# Designing a minibinder against a WbqC family protein

The target was a WbqC family protein from a Bacteroidota bacterium.

Target sequence: MKVLPAFVWPPQSWVEIAQQERHFRVGYPARLPKGGYYTRYWLPEGRWLSIPVRHAQKHTPFLASWPPDSRWRTYHWRALLTLYGKAPFFYEWKPFLEYLYLEACLPTLQAFCDAILAELARLYGWTFYWSEEPPHTLGWPAREPTILVHLLRVGI

Starting minibinder: MSEEEIEEFLAAADELKEELAARLRASGDDEKTYNKAHNEVNQFFQGKLGSRKVRKRSYKIIHDLYELYEELEN

Computed backbone of the complex, before any changes:
Amino acid sequence: MKVLPAFVWPPQSWVEIAQQERHFRVGYPARLPKGGYYTRYWLPEGRWLSIPVRHAQKHTPFLASWPPDSRWRTYHWRALLTLYGKAPFFYEWKPFLEYLYLEACLPTLQAFCDAILAELARLYGWTFYWSEEPPHTLGWPAREPTILVHLLRVGI
Amino acid sequence: MSEEEIEEFLAAADELKEELAARLRASGDDEKTYNKAHNEVNQFFQGKLGSRKVRKRSYKIIHDLYELYEELEN
């Protein structure tokens, strides 16, 4: 069973692989790279929405989190609302997004990513579980738009 | 899921939480034990998150287990 990288709001190419596999594992490398999609997602309007991840030197990425006074959730929510509030499928996604960013207050990067991937898995019919085995590190496109924007504009 | 099925499922979820919490307390601040607990919660709820009530409980359980882990670390 393949180990896919645990990307937040993954790019469409990742979703295409998940669709082919349908049953897979997700995980982190020993250290999160400075680029890529583990802690950020690309908007086609030309910017990253980045989570300000810090993880303690004694912990793996599975416990990665952010400063307690960070407002990144509110900033991401406002950006999505501003850019995509009038998108055809935004209304259908709004309850989940609002809860995820404003109310759930999930404590770690893994928990936040897990909530997103679980919702995608529910919609697309996947099953997955977390693995401590590191994911394959094949090259991913440098700036591929998040599946979220596709879902908001086009739907499943 | 019917309302009755949701309540039965949530009762089982609360039992899982107590089992996982007991494992965390027994292990102390062991990161691998916490990661296994998170994965067990994920597997338990997989396919069930269509209900808002179930989804909110899942997140609450994860938050509570994380808070417990943090308490044990300190």
């Amino acid at each position: 069973m393949k180990v896919l990288p645990a990307f937040v709001w993954p790019p469409q190419s990742w979703v295409e692989i998940a669709q082919q596999e349908r049953h897979f594992r997700v995980g982190y490398p020993a250290r999160l790279p400075k680029g890529g999609y583990y802690t950020r997602y690309w908007l086609p309007e030309g910017r990253w929405l980045s989570i300000p991840v810090r993880h303690a030197q004694k912990h793996t990425p599975f416990l990665a989190s952010w400063p307690p006074d960070s407002r990144w959730r509110t900033y991401h929510w406002r950006a999505l609302l501003t850019l995509y509030g009038k998108a055809p499928f935004f209304y259908e996604w709004k309850p989940f997004l609002e809860y995820l960013y404003l109310e759930a207050c999930l404590p770690t990067l893994q928990a936040f990513c897990d909530a997103i991937l679980a919702e995608l898995a529910r919609l697309y019919g996947w099953t997955f579980y977390w693995s401590e085995e590191p994911p394959h590190t094949l090259g991913w496109p440098a700036r591929e738009p998040t599946i979220l924007v596709h879902l908001l504009r086009v739907g499943i | 899921m019917s309302e009755e099925e949701i309540e039965e499922f949530l009762a089982a979820a609360d039992e899982l939480k107590e089992e996982l919490a007991a494992r965390l307390r027994a292990s102390g601040d062991d990161e691998k034990t916490y990661n296994k607990a998170h994965n067990e919660v994920n597997q338990f709820f997989q396919g069930k998150l269509g209900s808002r009530k179930v989804r909110k409980r899942s997140y609450k359980i994860i938050h509570d287990l994380y808070e417990l882990y943090e308490e044990l670390e300190n």

All structures and changes in binding described here came from prediction, not from measurement.

## Binder helix 2 and the ends of helix 3

The first variant changed N to R at position 42 of the binder, and it ranked lower than the starting design, which remained the parent. N42, in helix 2, had rested against target D114. Arginine might seem a natural partner for aspartate, but the variant could not be placed reliably on the target. Its long side chain may have been hard to accommodate there.

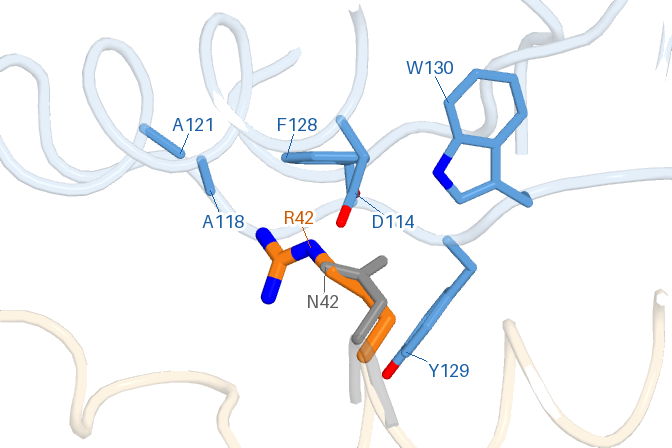
N to R at position 42, with the old side chain in gray, the new one in orange, and target residues including D114, F128 and W130 in blue. Only one of the repeated predictions is pictured each time, with dashes for its possible hydrogen bonds; the description keeps to bonds found in a majority of the models.

The next variant combined K to N at position 32, N to V at 39, Q to K at 43 and E to Q at 73. Predicted affinity fell sharply. In the parent, binder N39 hydrogen-bonded to the backbone of target W130, and binder E73 formed a salt bridge with target K58. Valine's side chain cannot hydrogen-bond and glutamine has no charge, so either loss could have mattered, but the complex was too uncertain to tell.

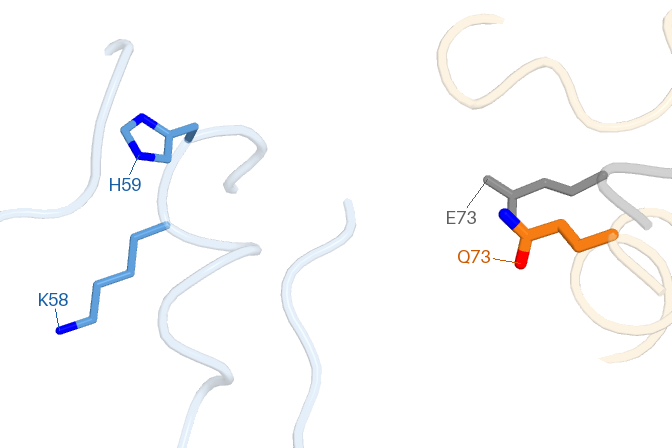
E to Q at position 73, beside target K58 and H59.

Changing K to E at position 53, in helix 3, gave a better predicted binder, which became the parent. Neither side chain kept steady contact with the target, although binder N35 gained a hydrogen bond to target E132 elsewhere. An acidic residue near the start of a helix can stabilize it, particularly among basic neighbors, so the benefit may have been indirect.

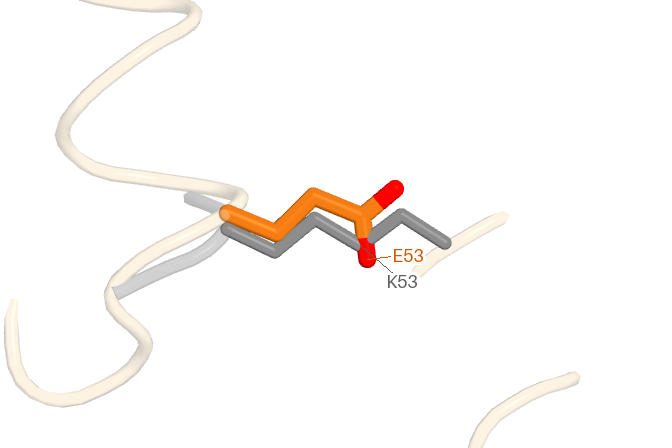
K to E at position 53, with no target residue near enough to be drawn.

## The target's E119 patch and the loop around T60

With R to M at position 55, the modelled interaction became much weaker. Binder R55, in helix 3, had lain against target F96 and formed a salt bridge with target E119, despite the nearby positive charge of target R122. No dependable binding geometry emerged for the variant. Methionine preserves a long, flexible side chain but removes the charge, which suggested that pairing with E119 was important.

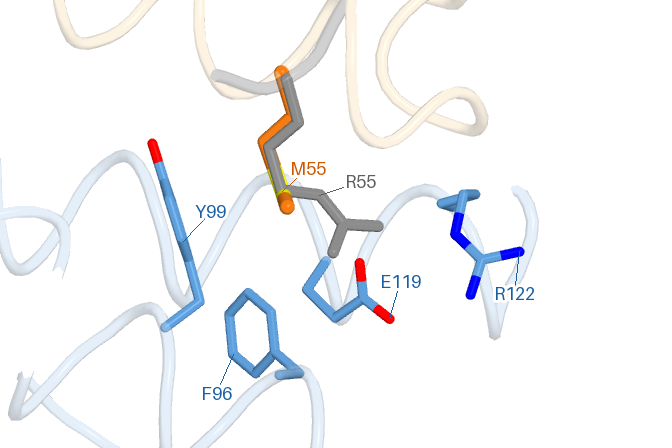
R to M at position 55, among target F96, Y99, E119 and R122.

A variant carrying K to Y at position 32, L to R at 49, R to I at 55 and Y to F at 69 ranked far below the parent. Isoleucine could not replace the salt bridge to target E119. Binder L49, in a loop, had grazed target A118 and R122, so arginine there might also have added repulsion. Both explanations remained tentative because the binder's placement was uncertain.

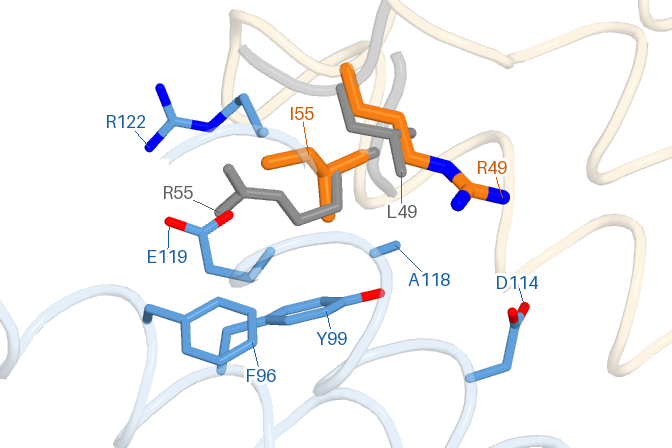
R to I at position 55 and L to R at 49, near target F96, A118, E119 and R122.

Together, K to N at position 32, N to T at 39, R to F at 55 and K to Y at 56 made a much poorer predicted binder. Binder R55 and K56 had touched target F96 and Y99, respectively, so aromatic replacements were chemically plausible. Yet no convincing complex formed in the model. Loss of the charge at 55 was again a possible cause, though inseparable from the other mutations.

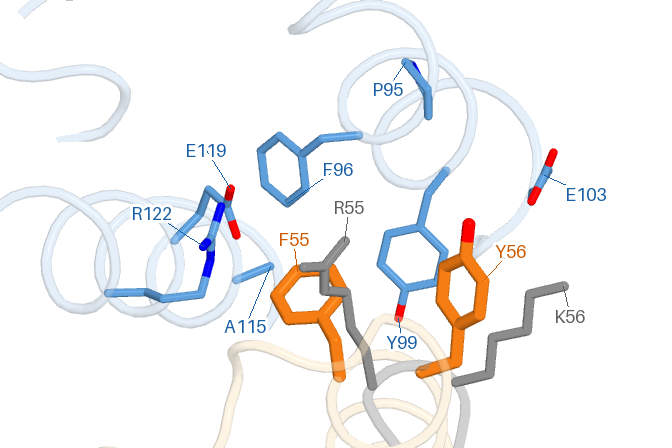
R to F at position 55 and K to Y at 56, near target F96, Y99 and E119.

The mutations E to W at position 31, N to Y at 39, Q to M at 43 and R to I at 52 were expected to hurt greatly as a set. Binder E31 had hydrogen-bonded to the side chain and backbone of target T60, while binder N39 bonded to the backbone of target W130. Bulky rings may have fitted these polar sites badly, but no trustworthy structure was available to show it. The parent was kept.

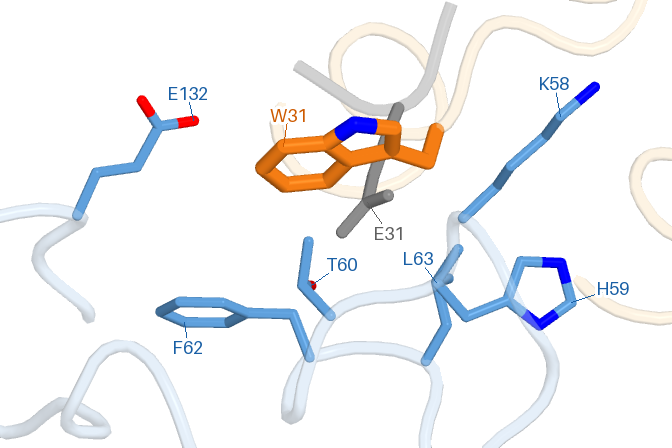
E to W at position 31, beside target H59, T60, F62 and L63.

## The surface around target F62 and D114

On its own, N to L at position 35 lowered predicted affinity steeply. This helix 2 residue still touched target F62, but its hydrogen bond to target E132 gave way to simple packing. Elsewhere, binder N42 exchanged its hydrogen bond to target D114 for one to the F128 backbone, binder E31 lost its bond to the target T60 backbone, and binder Y66 left target L63. In this parent, leucine apparently disturbed contacts well beyond its own site.

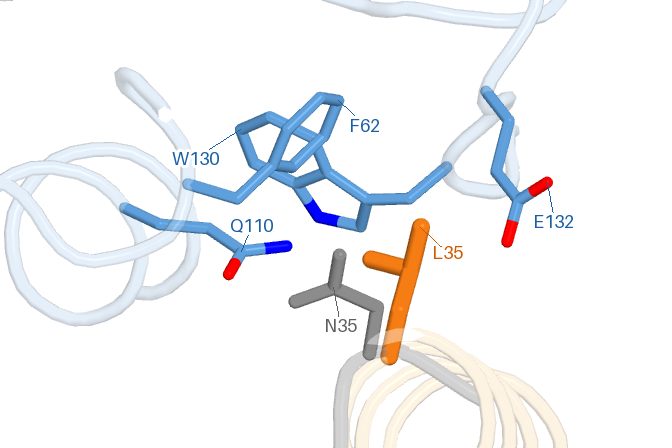
N to L at position 35, with target F62, Q110, W130 and E132.

The following variant joined N to L at position 35 with H to F at 38, S to K at 58 and H to F at 63. It ranked far higher, and all four mutations were carried into the new parent. Binder F38 gave up histidine's hydrogen bond to target D114 but nestled against target Q110, A111, D114 and W130. Binder K58 formed a salt bridge with D114, where serine had made no lasting contact, and binder Y59 gained hydrogen bonds to the same aspartate. Binder F63 lay against target P107, as histidine had.

A reasonable reading was that helix 3 now supplied polar partners for target D114 while helix 2 supplied a hydrophobic ring, outweighing lost hydrogen bonds to target T60 and F128. Binder L35 touched target F62 and E132 just as it had alone, so a mutation unfavorable in isolation could still belong to a favorable combination.

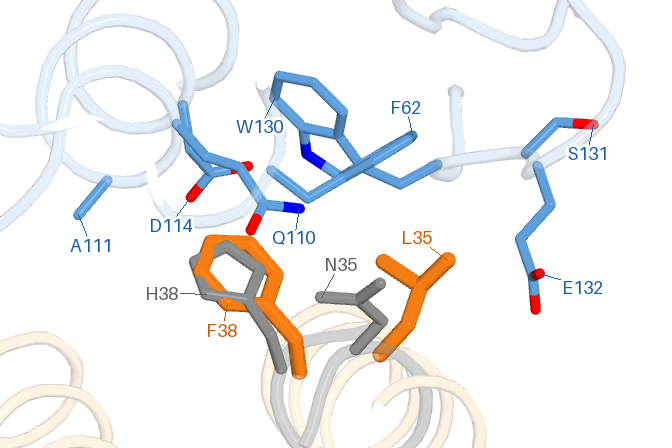
H to F at position 38 and N to L at 35, against target F62, Q110, A111, D114, W130 and E132.

The modelled interaction weakened greatly with Y to F at position 34, Q to V at 46, R to G at 52 and Y to M at 59. Binder M59 touched target Y99 and L106 but lacked tyrosine's hydrogen bonds to target D114 and A115. Glycine removed a salt bridge between binder R52 and target E103, while binder residues 34 and 46 lost their packing against target L63 and T127, respectively. Every mutation gave something up, so none could be singled out.

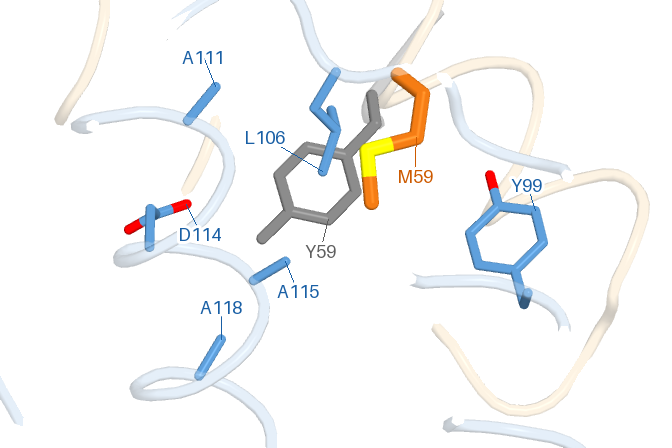
Y to M at position 59, among target Y99, L106, D114 and A115.

Another variant introduced F to S at position 38, G to A at 50, Y to F at 59 and E to Y at 73, and it was a far poorer predicted binder. Its position on the target was unresolved. Serine removed the ring that had met target W130, and phenylalanine at 59 lacked a hydroxyl to offer target D114. Either could have undermined this region.

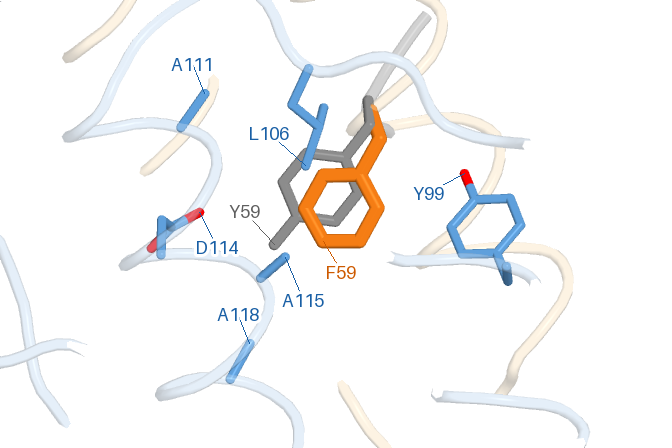
Y to F at position 59, near target L106, D114 and A115.

## The outlying helix and the patch beside target W130

Predicted affinity was essentially unchanged by R to E at position 23, and the mutation was not kept. This helix 1 residue had no stable contact with the target in either form, consistent with its tolerance of a charge reversal.

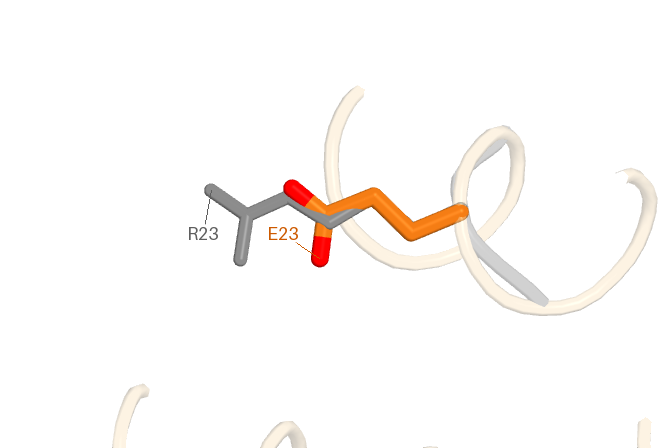
R to E at position 23, with no target residue within drawing distance.

Combining L to K at position 35, N to K at 42, L to Q at 49 and Y to M at 66 sent the design far down the ranking. In the parent, binder L35 met target F62 and E132, binder N42 hydrogen-bonded to target D114, and binder Y66 covered target L63, P107 and T108. The variant had no well-defined bound arrangement. Placing lysines near acidic residues was apparently not enough to offset what the set removed.

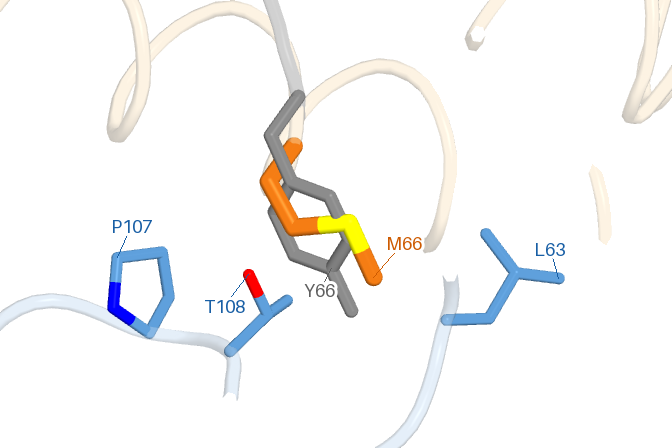
Y to M at position 66, beside target L63, P107 and T108.

Next came K to Y at position 32, F to L at 38, F to Y at 63 and E to W at 73, and predicted affinity dropped substantially. Binder Y63 retained contact with target P107, and binder W73 added packing against target K58 and H59. Binder L38, however, only brushed target Q110, leaving the rest of phenylalanine's patch. That loss was the most visible candidate for the decline.

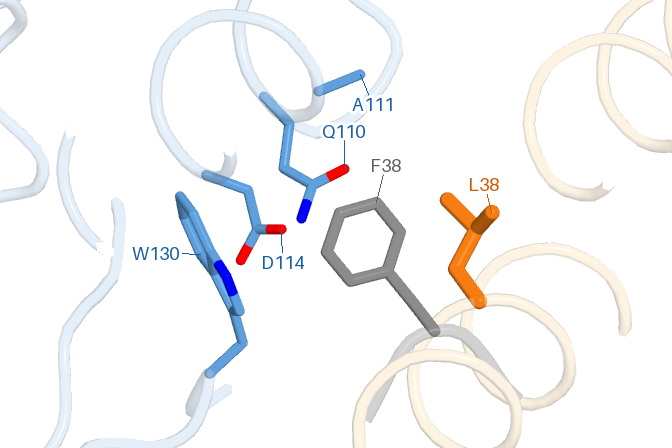
F to L at position 38, facing target Q110, A111, D114 and W130.

The single reversion of F to H at position 38 made the modelled interaction much weaker. Histidine touched only target Q110, losing A111, D114 and W130 without recovering its original hydrogen bond. Because nothing else was mutated, this variant isolated the value of phenylalanine in this parent. Its larger, nonpolar ring probably covered the patch more fully than histidine, leucine or serine could.

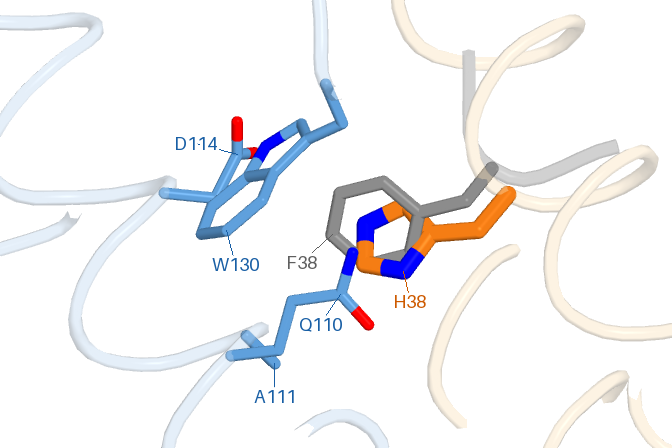
F to H at position 38, facing target Q110, A111, D114 and W130.

## The target helix bearing Y99 and E103

A variant with E to R at position 31, L to P at 49, R to P at 55 and K to F at 56 ranked much lower than the parent. Binder R31 and F56 preserved packing against target L63 and Y99, respectively. Binder P55 merely skimmed Y99, losing both target F96 and the salt bridge to target E119. Proline, which lacks a backbone amide hydrogen, may also have distorted helix 3.

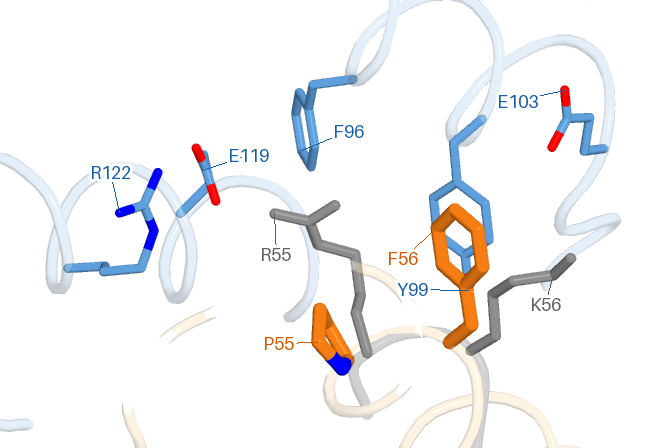
R to P at position 55 and K to F at 56, near target F96, Y99, E103 and E119.

Exchanging R to K at position 52 left the ranking about level, and the parent was retained. Binder R52 had formed a salt bridge with target E103, whereas lysine made only glancing contact with target P95. That salt bridge therefore seemed to contribute little.

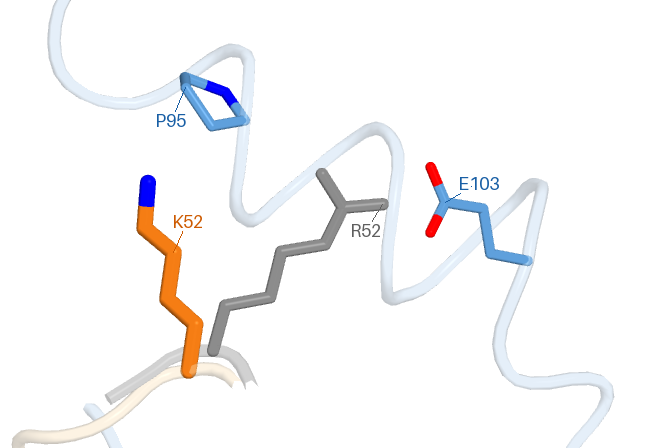
R to K at position 52, with target P95 and E103.

## The complete interface

The best design carried N to L at position 35, H to F at 38, K to E at 53, S to K at 58 and H to F at 63. It was a far better predicted binder than the starting design, and its interface was modelled with confidence.

Final sequence: MSEEEIEEFLAAADELKEELAARLRASGDDEKTYLKAFNEVNQFFQGKLGSREVRKRKYKIIFDLYELYEELEN

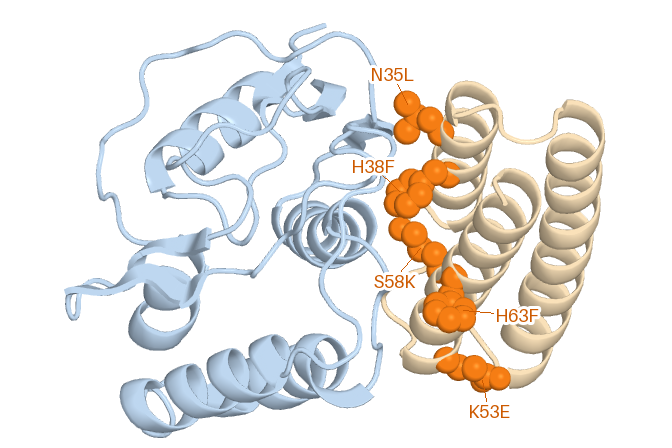
The whole final complex, with the target in pale blue, the binder in pale orange, and side chains that differ from the start as orange spheres.

The predictions favored a binder that combined aromatic packing with well-placed polar partners for the target's acidic residues. The clearest evidence supported phenylalanine at binder position 38, against target Q110, A111, D114 and W130, and arginine at 55, reaching target E119 while lying against F96 and Y99. Support for binder K58 and Y59 around target D114, binder N39 at the target W130 backbone, and binder F63 and Y66 near target P107 came only from combined mutations. Leucine at binder position 35 was accepted only alongside other changes.

Glutamate at binder position 53 was favored without touching the target, while positions 23 and 52 tolerated the single substitutions tried. The predictions argued against smaller or more polar side chains at 38, uncharged residues at 55, long basic residues at 42 and, less certainly, removal of the tyrosine hydroxyl at 59.